# Varying a nanobody against Straboviridae glutaredoxin

The target, glutaredoxin from Straboviridae: MITIYGIPEEVGRCYSCKEAVRLCNEYGIEYKFIPVLYNTEDGFDYHRDTIISLAKLLNKQNLSIMYPQIFIDDKPVGGLSGLKSYIGDIYE

The starting nanobody, numbered sequentially along the chain: QVQLQESGGGLVQPGGSLRLSCAASGFTLSNAIMSWVRQAPGEGREWVSSILPTTGFPYYADSVKGRFTIARDNVKNTLYLLMDSLKSDDTAVYYCARKDILYPGRYSSWGQGTQVTVSS

Computed backbone of the complex, before any changes:
């Protein structure tokens, strides 16, 4: 089970977020996408409780986080490069 | 400690251009939603533009679309507002602001502002 905390396409472009989802689909890997931002009348805003939970999972002292943040079986692997390394180790 | 300092304002003729800067310290700009907000004399604050964390995807108020460009320099940790085709209605104090994660719809930090005056 892969969990992706990221910026959804309806909010804005996030190449690494989109590519992470594409790779999961390509290799038939079960995944869950958790949005950290949402659209508002004035553009977009933060999913507060989601980001607080993510910071705790990453053992961060603050909420200053780059996206996406990817977990494989509840273990953080960082961003897209971490996912690619995992896929390379397992499927190639 | 979070600090935001605007600069680059001034007096310009209609149709002119300005580049505003916002130097940030105490946090990484690319990890936050950053906005430009302006306030004309006797008016409330008006949202102008925002930029997404990480991706840098920009949003603009209808009144400035096609004329203003928000940009971010991650090396200098500096936010910019490139203003073209300026009109008298653009006269205001321009503020750089960081959107609050804990209180959606609010800003956690503001700069002191820079005055932009558009007059013939």
């Amino acid at each position: 089970m892969i969990t992706i905390y990221g910026i959804p396409e309806e909010v804005g472009r996030c190449y690494s977020c989109k590519e992470a989802v594409r790779l999961c689909n390509e290799y038939g890997i079960e995944y869950k996408f958790i949005p950290v931002l949402y659209n508002t009348e004035d553009g977009f805003d933060y999913h507060r409780d989601t980001i607080i939970s993510l910071a705790k999972l990453l053992n961060k002292q603050n909420l200053s986080i780059m996206y996406p943040q990817i977990f494989i079986d509840d273990k953080p692997v960082g961003g897209l490069s971490g996912l690619k390394s995992y896929i390379g180790d397992i499927y190639e | 400690q979070v600090q935001l300092q605007e600069s680059g304002g001034g007096l310009v003729q209609p149709g002119g251009s300005l580049r505003l800067s916002c130097a940030a310290s105490g946090f990484t700009l690319s990890n936050a939603i950053m906005s430009w907000v302006r306030q004309a004399p006797g008016e409330g604050r008006e949202w102008v533009s925002s930029i997404l964390p990480t991706t840098g995807f920009p949003y603009y108020a209808d009144s400035v679309k096609g004329r203003f460009t928000i940009a971010r320099d991650n090396v200098k940790n500096t936010l910019y507002l490139l203003m073209d085709s300026l009109k008298s209605d653009d006269t205001a104090v321009y503020y750089c602001a960081r959107k609050d994660i804990l209180y959606p719809g609010r800003y956690s930090s503001w700069g002191q502002g820079t005055q932009v005056t558009v007059s013939s």

All structures and outcomes here come from comparing computer predictions, not from measurements.

## L52->R

What happens when arginine replaces the binder's L52, in CDR2?

Result: Predicted affinity is lower. Leucine rests against target V11, G12 and F44, a nonpolar patch that probably suits a charged side chain poorly. The variant cannot be placed reliably, and the starting design remains the current lead.

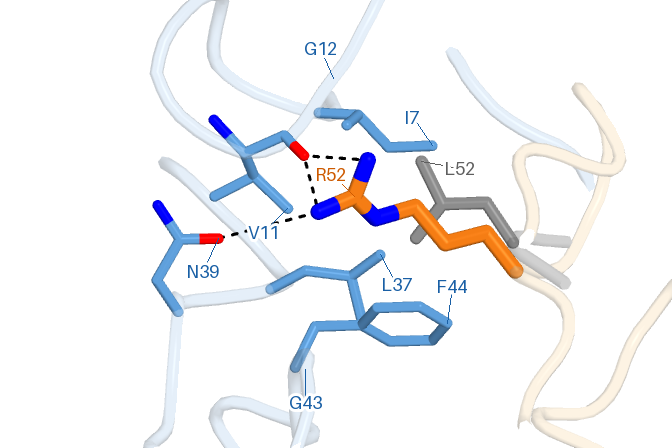
L52->R near target V11, G12 and F44, with the old side chain gray, the new one orange and target residues blue. The close-ups each come from a single predicted structure, whose polar contacts are dashed; only those that persist from model to model count as bonds in the text.

## D100->P

How does proline fare in place of D100, in CDR3?

Result: It underperforms in silico. Aspartate only grazes target D45 and Y46, and the variant's binding position is uncertain, so contacts explain little. Proline may restrict the loop's shape.

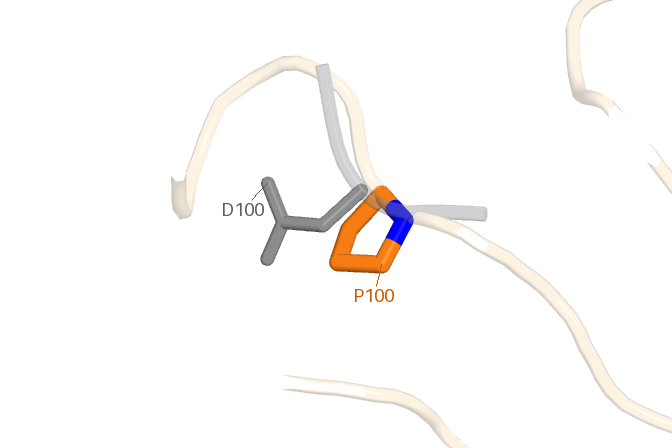
D100->P, with no target residue close enough to be drawn.

## S50->I and I101->F

What if CDR2's S50 becomes isoleucine while CDR3's I101 becomes phenylalanine?

Result: Predicted binding is weaker. In the current lead, S50 touches target F44, and I101 nestles among target Y46, I51 and L63. Either larger side chain might crowd its site, but no dependable complex emerges and their effects cannot be separated.

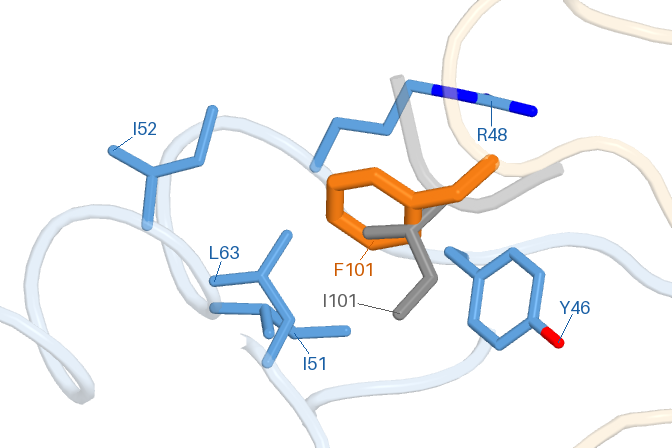
I101->F beside target Y46, I51 and L63.

## I101->M

Can methionine stand in for the binder's I101?

Result: Predicted affinity drops, and the binding arrangement becomes uncertain. Both residues are hydrophobic, which suggests that target Y46, I51 and L63 prefer isoleucine's branched shape to a flexible chain.

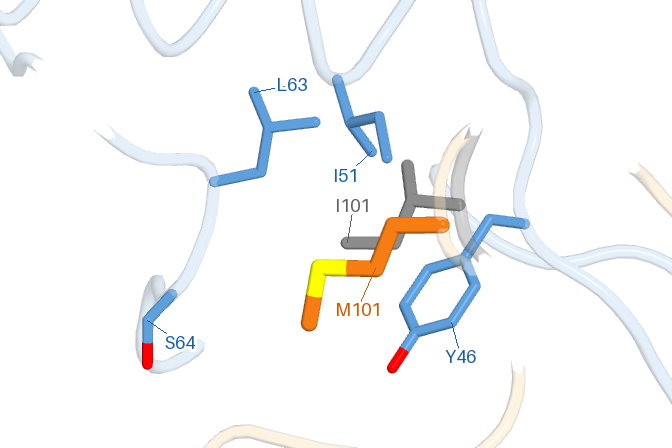
I101->M among target Y46, I51, L63 and S64.

## A32->M

What does methionine do in place of A32, in CDR1?

Result: Predicted binding is far stronger, and this variant becomes the current lead. The contacts do not explain why: both residues merely brush target Y46, and binder L52 loses touch with target G12.

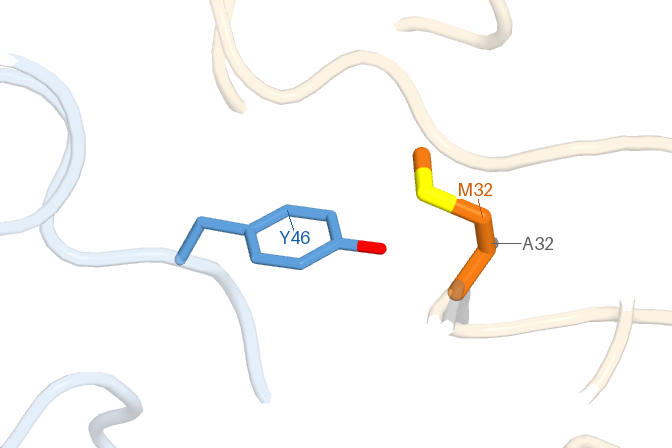
A32->M next to target Y46.

## I101->L and L102->D

How does CDR3 respond to leucine at 101 together with aspartate at 102?

Result: The pair underperforms badly in silico, with no trustworthy placement. Binder L102 normally lies against target I52 and L63, where a charge may be costly. Reshaping I101 could also disturb its fit with target Y46, I51 and L63.

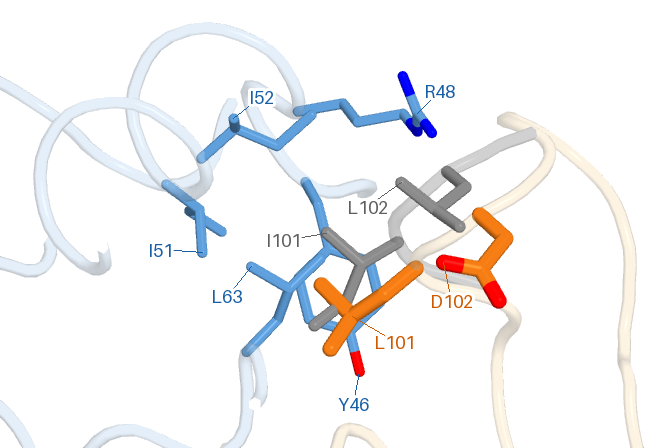
I101->L and L102->D with target Y46, R48, I51, I52 and L63.

## Y59->T

What follows when CDR2's Y59 shrinks to threonine?

Result: Predicted affinity is higher, so T59 joins the current lead. Tyrosine's hydrogen bond to the backbone of target V11 disappears, while threonine keeps contact with target F44 and adds G43. Binder framework residue W47 now meets target D42 and G43 and hydrogen-bonds to the D42 backbone. The smaller side chain may let this target loop settle closer.

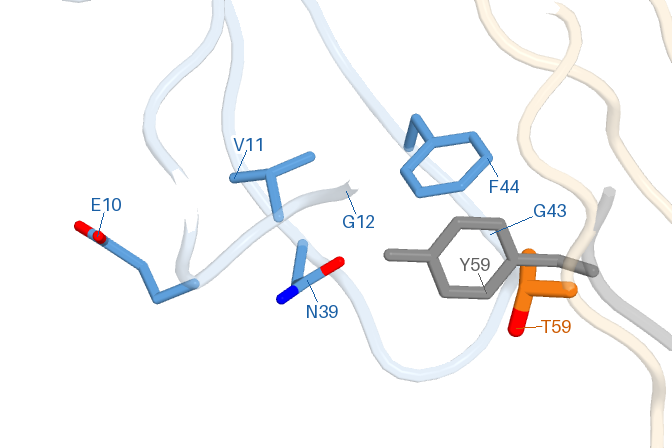
Y59->T near target V11, G43 and F44.

## I33->G

Does it matter if CDR1's I33 loses its side chain?

Result: Predicted affinity is essentially unchanged, and the current lead keeps I33. Glycine preserves the backbone hydrogen bond to target Y46 but gives up packing against F44, D45 and Y46, and binder T59 loses its contacts too. New interactions may compensate: binder P53 and K99 engage target F44, and binder T54 reaches target M66.

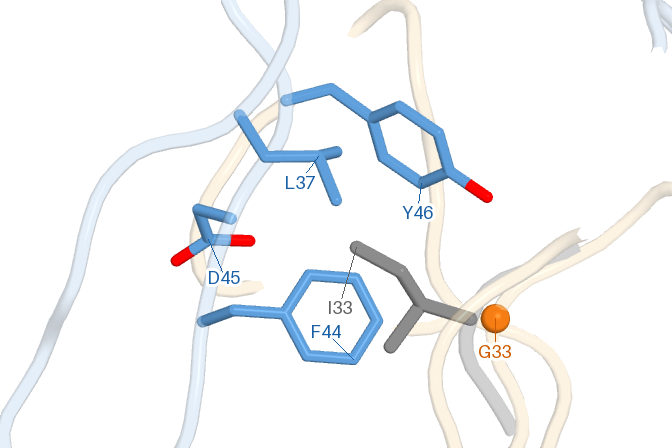
I33->G beside target L37, F44, D45 and Y46.

## S50->W

How does tryptophan compare with the binder's S50?

Result: Predicted binding is much weaker. Serine touches only target F44, whereas tryptophan also reaches G43. However, binder W47 and T59 both lose that glycine, and binder L52 loses target L37. The ring seems to displace its neighbours, despite a new salt bridge from binder K99 to target D45.

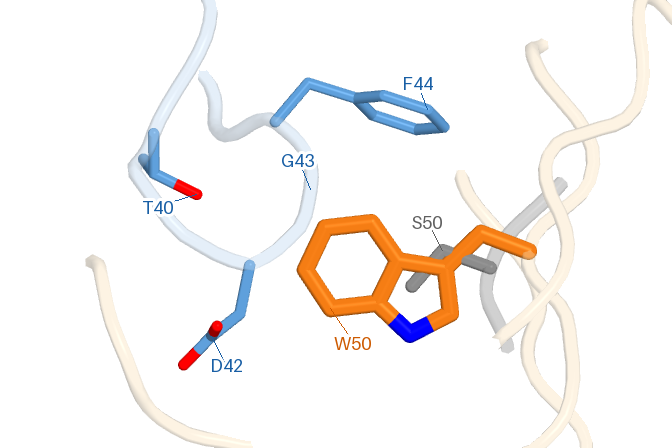
S50->W with target D42, G43 and F44.

## L52->P

What does proline do in place of the binder's L52?

Result: It lowers predicted affinity. Leucine spans target V11, L37 and F44, while proline reaches only F44. Binder T54 and T55 also lose their hydrogen bonds to the target backbone at Y67 and R13, suggesting that CDR2 shifts.

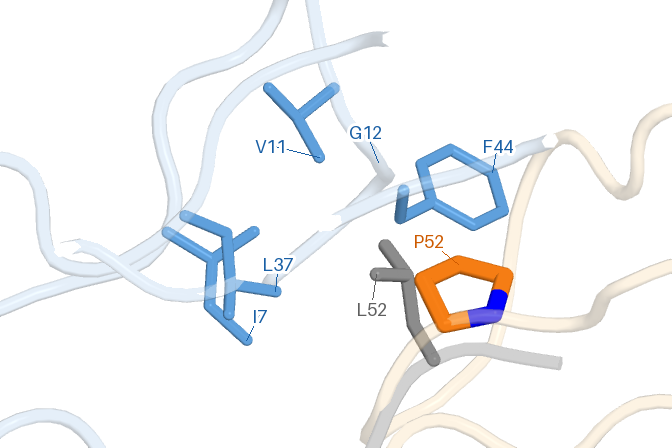
L52->P near target V11, L37 and F44.

## S50->F

What about phenylalanine for the binder's S50?

Result: This variant falls far behind the current lead in silico. The ring adds target D42 and G43 to serine's F44 contact, but binder W47 loses its hydrogen bond to D42 and its contact with G43. As with tryptophan, bulk appears to disrupt the surrounding fit.

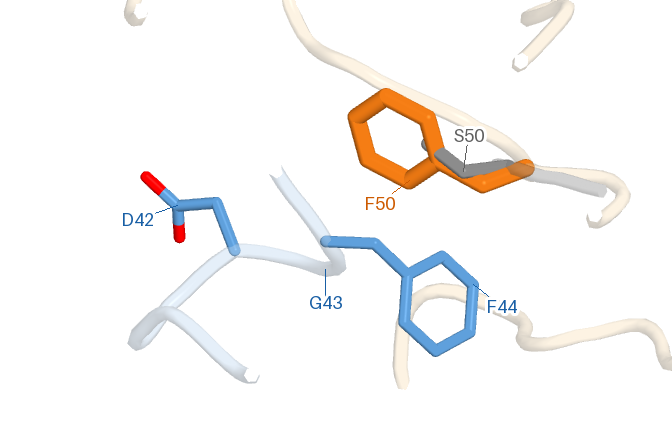
S50->F beside target D42, G43 and F44.

## K99->W

How does the design fare with tryptophan replacing K99, in CDR3?

Result: Predicted affinity is far lower. Lysine lies along target D45 and Y46, bringing a positive charge near an acid. Tryptophan is neutral and may be too wide, though the modelled complex is too uncertain to tell.

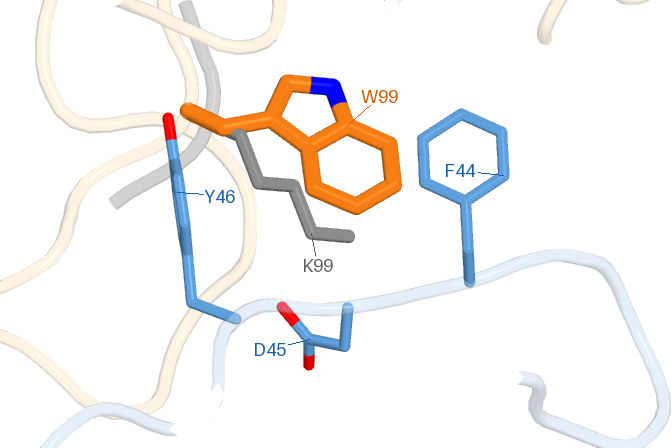
K99->W near target F44, D45 and Y46.

## N31->W and M32->E

What if CDR1 takes tryptophan at 31 and glutamate at 32?

Result: The pair outperforms the current lead in silico, and both replacements carry forward. Glutamate takes over asparagine's role of hydrogen-bonding to target S64, while tryptophan covers the hydrophobic target residues I65 and M66. Binder K99 also gains a salt bridge to target D45. This comparison alone cannot divide the credit.

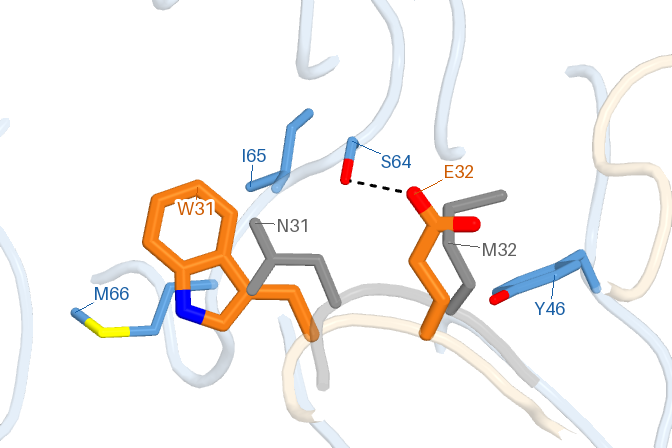
N31->W and M32->E with target Y46, S64, I65 and M66.

## E32->M

With W31 in place, what happens if binder position 32 returns to methionine?

Result: Predicted binding weakens, so E32 stays. Methionine still touches target S64 but loses the hydrogen bond, and binder W31 trades target I65 for S64. Glutamate therefore contributes in this setting, plausibly through that bond.

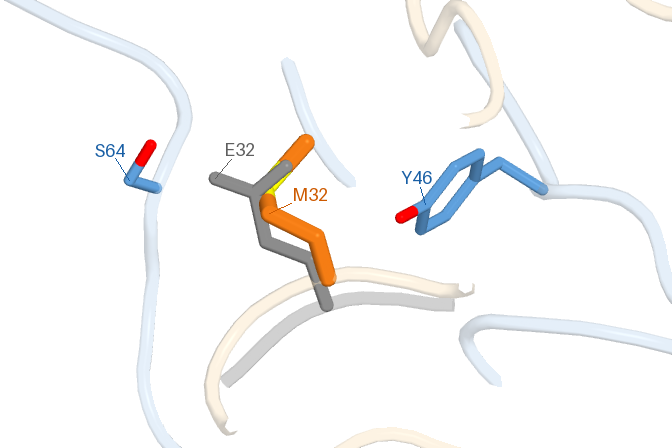
E32->M beside target Y46 and S64.

## L102->F

How does phenylalanine compare with the binder's L102?

Result: Predicted affinity falls sharply. The ring keeps contact with target L63 but loses I52. The backbone hydrogen bonding to target R48 passes to binder D100 and I101, and binder K99 loses its salt bridge, so CDR3 appears to rearrange around the larger residue.

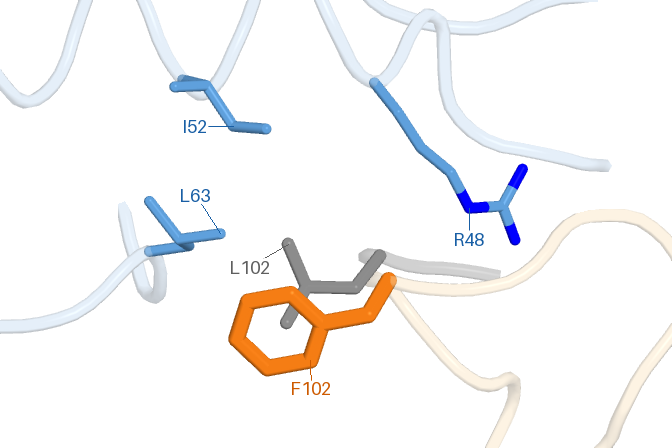
L102->F near target R48, I52 and L63.

## L52->E

What is the effect of glutamate in place of the binder's L52?

Result: Predicted binding is far weaker. Glutamate keeps target L37 and F44 and swaps V11 for I7, probably burying a charge among nonpolar groups. Binder T55 loses its hydrogen bond to target R13, and the K99 salt bridge breaks.

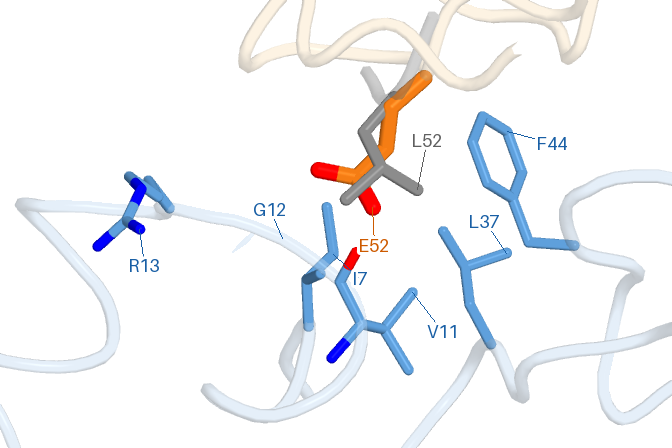
L52->E among target I7, V11, L37 and F44.

## What this target wants from a binder

The best design overall carries N31->W, A32->E and Y59->T, and its predicted affinity is far higher than that of the start.

Its sequence: QVQLQESGGGLVQPGGSLRLSCAASGFTLSWEIMSWVRQAPGEGREWVSSILPTTGFPTYADSVKGRFTIARDNVKNTLYLLMDSLKSDDTAVYYCARKDILYPGRYSSWGQGTQVTVSS

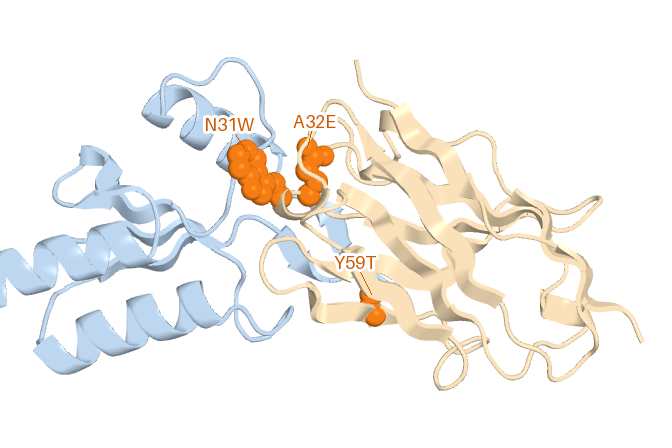
The final complex, with the target pale blue, the binder pale orange and side chains that differ from the start as orange spheres.

Around target F44, the predictions favor leucine at binder position 52 and small residues at 50 and 59, which appear to leave room for binder W47 to meet target D42 and G43. In CDR1, they favor W31 against target I65 and M66, paired with E32 hydrogen-bonding to target S64. Binder position 33 tolerates glycine, which retains the backbone bond to target Y46.

In CDR3, the predictions favor a positive K99 beside target D45, with branched, aliphatic I101 and L102 against target Y46, I51, I52 and L63.

On the binder, they disfavor either charge at 52, proline at 52 or 100, methionine at 101, and aromatic bulk at 50, 99 or 102. A larger side chain can touch more of the target and still lower predicted affinity, so check what its neighbours lose.